Scientist: The target is a CRM domain-containing protein from the TACK group, or possibly one domain of it.

Target sequence: MDKKLRKLKEMVQQRSADVIIGKKGVYEGIINEIKRRLEQKGIIKVKLLKSCIAVEGKDRKELAKYIAQLVNAQLLDIRGRTFVLYKPKEKIRSKHRSKENKFFM

Starting minibinder: DEEIVTPASLAAFIRHRLGDFRLIREAYQEQVRAGKASREVRRQYVQLFIDHVRNFLRLLRRKLRLFRRHRRRAQ

Predicted structure:
Amino acid sequence: MDKKLRKLKEMVQQRSADVIIGKKGVYEGIINEIKRRLEQKGIIKVKLLKSCIAVEGKDRKELAKYIAQLVNAQLLDIRGRTFVLYKPKEKIRSKHRSKENKFFM
Amino acid sequence: DEEIVTPASLAAFIRHRLGDFRLIREAYQEQVRAGKASREVRRQYVQLFIDHVRNFLRLLRRKLRLFRRHRRRAQ
């Protein structure tokens, strides 16, 4: 792991979670929120309440890996019921360039 | 705390688990739209789907076992 990324990860681990998942478990709304936060910040901390684990029937490590796959992000760390997701900010597509569209399209 | 299995909670469980398949499909479709759905990526999502089916069946068996146990105690 890159030194800069390791430092950023440790800073994120020291602050409150960006997303908390509770009794509704893993659903479309919370996945969309995680994606939005990753697009904005590149790296976030997610906390799994005990109720989330119960509803999903997966342990904390299984849930972290599952969520990382659902949002197409790298899982950097798992600590207790928290985990850190990373998605490089340089993944912004050039689609806005192609959507500067001439009227003809 | 002891889980109570009712017809309503069972229906909600099934609905939630069906939604999980939609989440998995959408995650794969994102990779397709990004032009990143290589053979290896497709294989990973197939495995994720299979893993989810296994988890669903395991949880369903647990709920049915609890439902039967509670019926016996209520007698």

Colleague: All structures and effects on binding here are computed predictions, not measurements.

Scientist: The first variant carries R17K, Y28F, Q29L and L59M. Binder Arg17 pairs with target Glu56 and hydrogen-bonds to the Val55 and Glu56 backbone. Leu59 rests against target Gly57, while Tyr28 and Gln29 make no lasting contact. Keep or toss?

Colleague: Keep; predicted binding improves, so all four carry forward. Lys17 retains the salt bridge and backbone bond to Glu56, and Met59 lies against both Glu56 and Gly57. That broader packing may help, but no substitution can be credited alone.

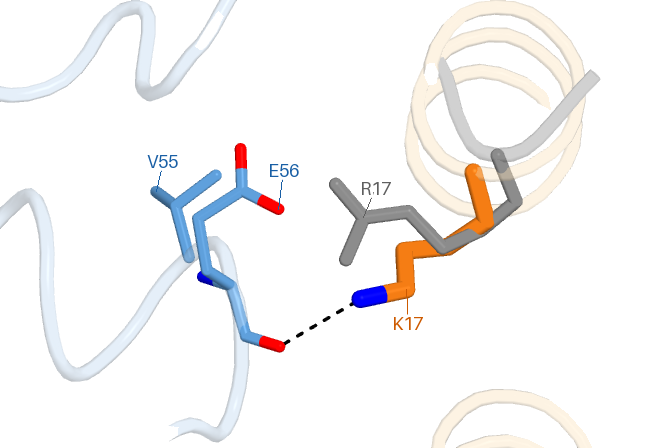
R17K beside target Val55 and Glu56, with the old side chain gray, the new one orange and target residues blue. Dashes in these pictures mark polar contacts in a single prediction; some don't hold up in repeat predictions, and the text doesn't count them.

Scientist: Asn55, in the binder's second helix, hydrogen-bonds to the backbone of target Glu56 and Gly57. Does N55Y weaken the interaction?

Colleague: Yes, greatly, in the prediction. Tyrosine preserves those bonds and adds packing on Gly57 and Lys58, but binder His52 loses its bond to Lys58. Perhaps the large ring disturbs its neighbours.

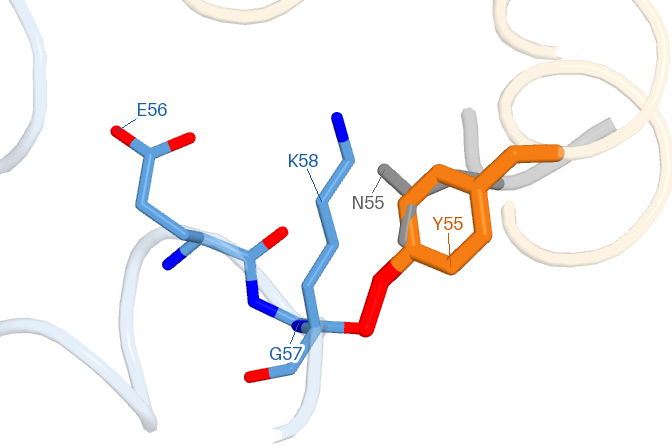
N55Y with target Glu56, Gly57 and Lys58.

Scientist: Leu23, in the binder's first helix, nestles against target Val26, Tyr27, Glu28 and Leu70. Does L23R loosen the hold?

Colleague: Yes, the modelled hold is reduced, despite a new salt bridge to Glu28 and a bond to the Val26 backbone. This partly greasy patch probably prefers a hydrophobic side chain.

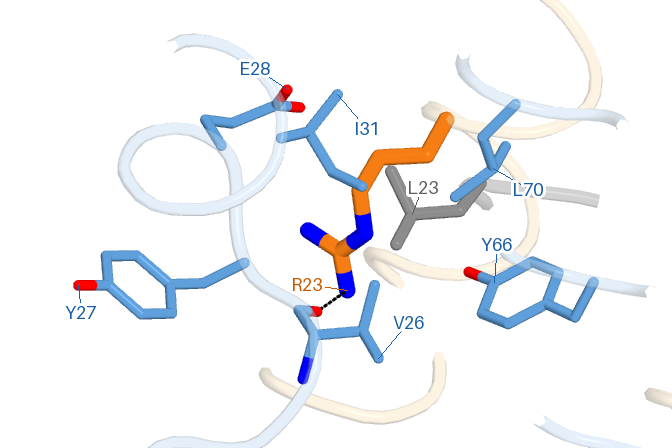
L23R among target Val26, Tyr27, Glu28, Ile31, Tyr66 and Leu70.

Scientist: Next come R22Y, A27L, E30I and H52R. Arg22 has no steady partner, while Ala27 touches target Leu70, Glu30 pairs with Lys35, and His52 bonds to Lys58. Keep or toss?

Colleague: Toss; predicted binding is far worse, with no reliable bound arrangement to inspect. Losing a salt bridge or placing arginine near Lys58 could contribute, but the causes can't be separated.

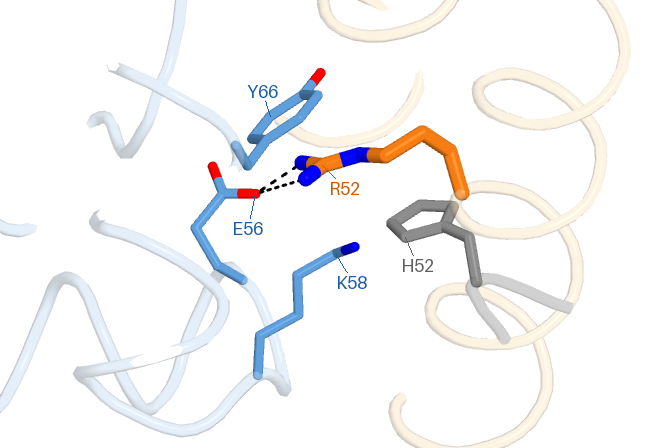
H52R near target Glu56, Lys58 and Tyr66.

Scientist: Does N55E weaken the interaction, given Asn55's bonds to the target backbone?

Colleague: Yes, the computed interaction is much weaker. Glutamate pairs with target Lys58, but loses the backbone bonds and sits near the like-charged target Glu62. The salt bridge apparently can't compensate.

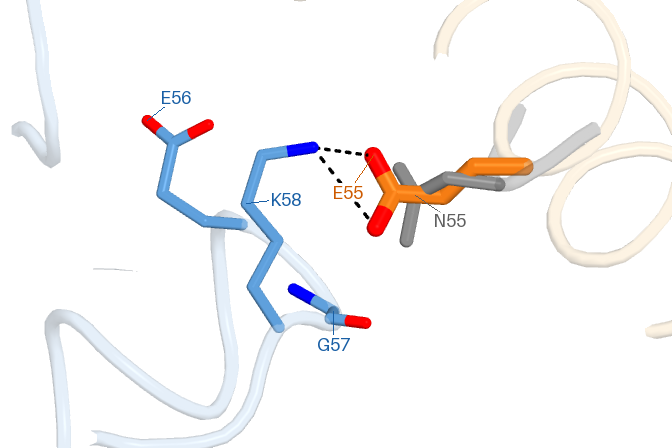
N55E with target Glu56, Gly57 and Lys58.

Scientist: Does L23N, replacing the leucine against target Val26 through Glu28 and Leu70, reduce the hold?

Colleague: Yes, the predicted hold drops sharply. Asparagine touches target Ile31 and Leu70 but leaves Val26, Tyr27 and Glu28. Like arginine, it is probably too polar here, and it covers less of the patch.

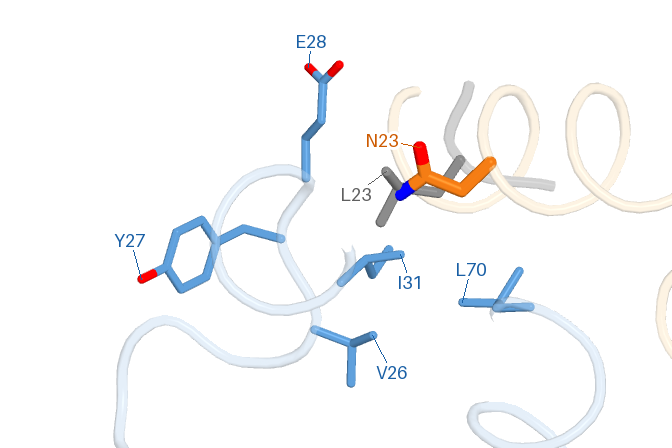
L23N among target Val26, Tyr27, Glu28, Ile31 and Leu70.

Scientist: R22A and N55D change the unengaged Arg22 and the backbone-bonding Asn55. Keep or toss?

Colleague: Toss; modelled binding worsens greatly. Ala22 also lacks a partner, and Asp55 trades the backbone bonds for a salt bridge with target Lys58. The parallel with glutamate implicates N55D, since a carboxylate can't donate hydrogen bonds, though R22A may contribute.

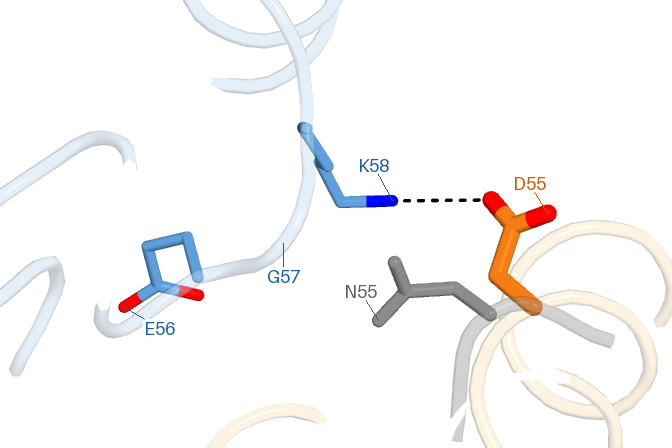
N55D with target Glu56, Gly57 and Lys58.

Scientist: Does N55H, replacing that same link to target Glu56 and Gly57, weaken the interaction?

Colleague: No, it is predicted to be essentially unaffected, so Asn55 stays. Histidine keeps the Glu56 backbone bond and packs on Gly57 and Lys58. Together, these variants suggest a need for an uncharged hydrogen-bond donor smaller than tyrosine.

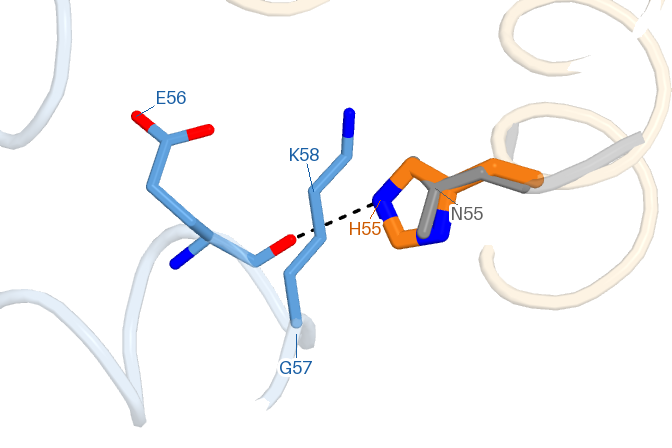
N55H with target Glu56, Gly57 and Lys58, the old binder laid onto the new pose.

Scientist: Now take L23N, I24M, Q31Y and Y45D. Leu23 covers its patch, Ile24 meets target Tyr66, Gln31 grazes Asn72, and Tyr45 packs on Gln69 and bonds to its backbone. Does the hold suffer?

Colleague: Yes, severely in the prediction, and no dependable pose emerges. L23N was very damaging alone, so this says little about the others.

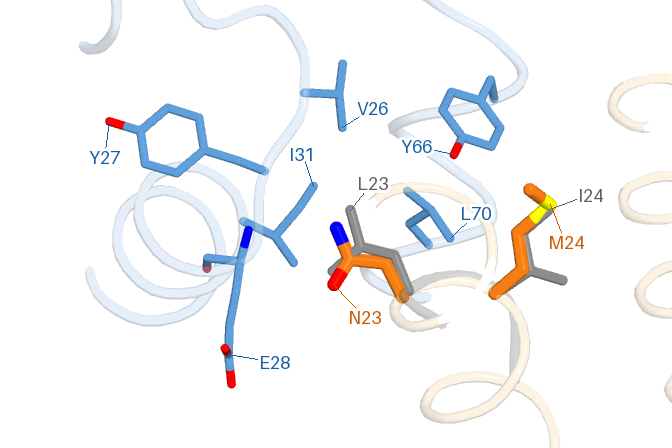
L23N and I24M near target Val26, Tyr27, Glu28, Ile31, Tyr66 and Leu70, the variant laid onto the earlier design's pose.

Scientist: K17D and M59Q replace the lysine paired with target Glu56 and the methionine against Glu56 and Gly57. Keep or toss?

Colleague: Toss; computed binding is far worse, and the binder's placement is uncertain. Aspartate would plausibly repel Glu56, although this pair doesn't isolate that effect.

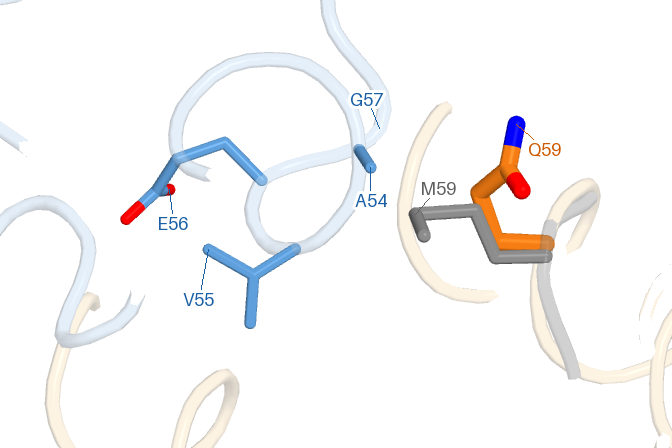
M59Q beside target Ala54, Val55, Glu56 and Gly57.

Scientist: What about P7L, E26Q, L57I and M59Q? Of the old residues, only Met59 steadily touches the target, at Glu56 and Gly57. Is the interaction weaker?

Colleague: Yes, it is predicted to weaken. Leu7 and Ile57 remain unengaged, and Gln26 brushes target Glu28. Gln59 bonds to the Glu56 backbone, while Asn55 loses its own bond there, possibly through competition.

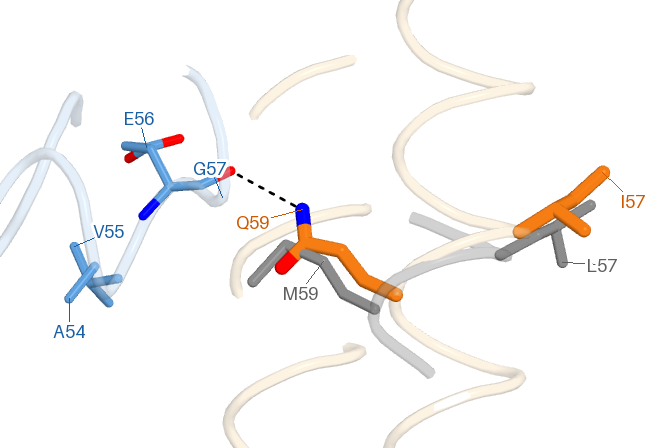
M59Q and L57I, with target Ala54, Val55, Glu56 and Gly57.

Scientist: Consider K17Y, E26D, Q31K and Y45W. Lys17 pairs with target Glu56, Glu26 has no regular contact, Gln31 skims Asn72, and Tyr45 leans on Gln69. Do they loosen the hold?

Colleague: Yes, the expected hold is much poorer, with no trustworthy pose. Tyrosine can't replace Lys17's salt bridge, but any of the four could be responsible.

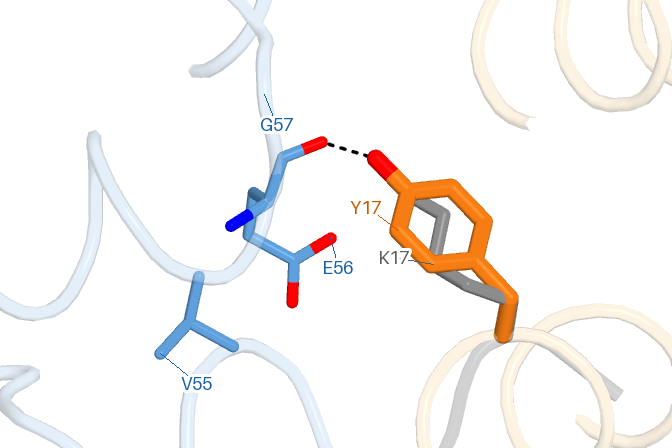
K17Y near target Val55, Glu56 and Gly57.

Scientist: And M59Q alone, replacing the methionine against target Glu56 and Gly57: keep or toss?

Colleague: Toss; predicted binding worsens. Glutamine still touches Gly57, but swaps packing on Glu56 for a backbone bond, and Asn55 again loses its own. Nonpolar packing seems more useful here. This could account for the loss alongside P7L, E26Q and L57I, but not the whole collapse with K17D.

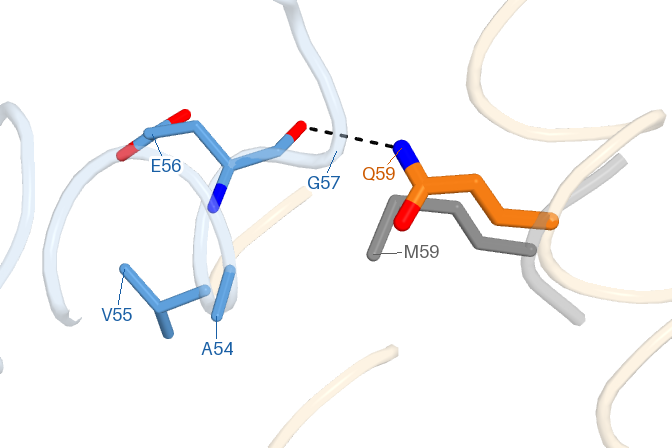
M59Q alone, beside target Ala54, Val55, Glu56 and Gly57.

Scientist: Binder Glu30 forms a salt bridge with target Lys35. Does E30K weaken the interaction?

Colleague: Yes, the modelled interaction weakens. Lys30 now sits near Lys35, so attraction presumably turns into repulsion.

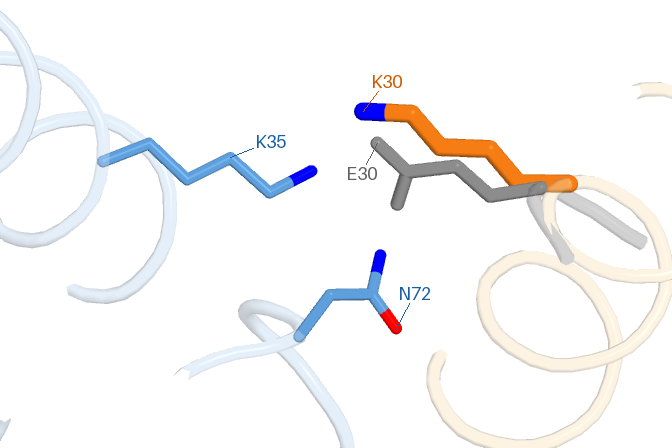
E30K with target Lys35 and Asn72, the old binder laid onto the new pose.

Scientist: Y45H and V53A are both in the second helix. Tyr45 packs and bonds with target Gln69, while Val53 has no steady target contact. Do they reduce the hold?

Colleague: No, the predicted hold becomes firmer, and both join the best design so far. Neither new residue steadily touches the target, but binder Ile24 gains packing on target Leu70, and Ala27 gains a backbone bond to Asn72. Smaller side chains may let the first helix settle closer, though neither substitution is isolated.

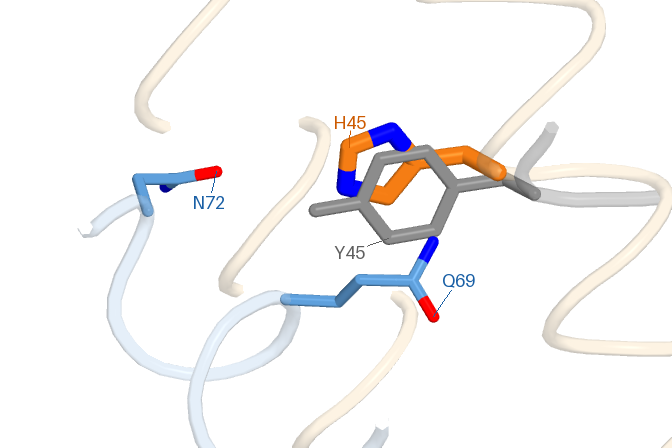
Y45H near target Gln69 and Asn72.

Scientist: Binder Asp20 lies near the similarly charged target Glu56. D20G: keep or toss?

Colleague: Keep; computed binding improves. Gly20 only grazes target Tyr66, so the gain probably comes from relieving repulsion, even though glycine usually destabilizes helices.

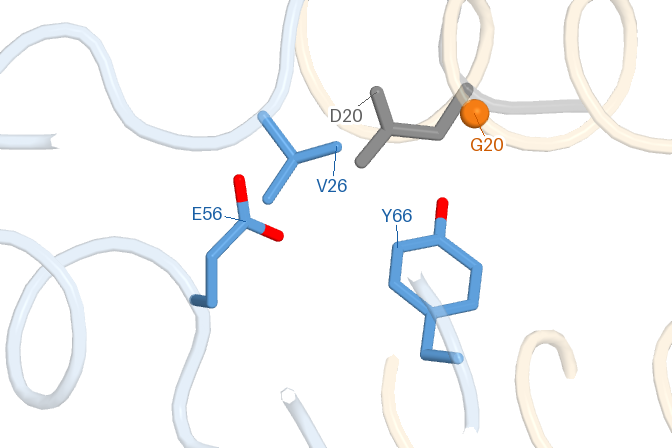
D20G with target Val26, Glu56 and Tyr66.

Scientist: Which design is best overall?

Colleague: That last variant, with R17K, D20G, Y28F, Q29L, Y45H, V53A and L59M. It is predicted to bind far better than the start, with a confidently modelled interface.

Final sequence: DEEIVTPASLAAFIRHKLGGFRLIREAFLEQVRAGKASREVRRQHVQLFIDHARNFLRMLRRKLRLFRRHRRRAQ

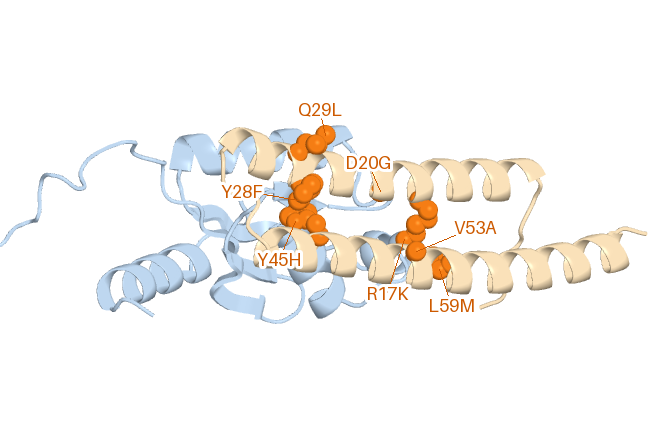
The final complex, with the target pale blue, the binder pale orange and side chains changed from the start as orange spheres.

Scientist: What does this target want from a binder?

Colleague: The predictions favor hydrophobic packing by binder Leu23, Ile24, Ala27 and Leu48 across target Val26, Tyr27, Tyr66 and Leu70. Around target Glu56 through Lys58, they favor a positive residue at binder position 17, a modest uncharged donor such as asparagine or histidine at 55, and methionine over glutamine at 59, with His16, His52 and Arg58 adding hydrogen bonds. Binder position 30 suits an acid facing target Lys35, while Tyr45 appears dispensable.

They disfavor polar residues at 23, acids or tyrosine at 55, lysine at 30 and aspartate at 20. A new salt bridge did not make up for disturbed packing or lost backbone bonds in these models.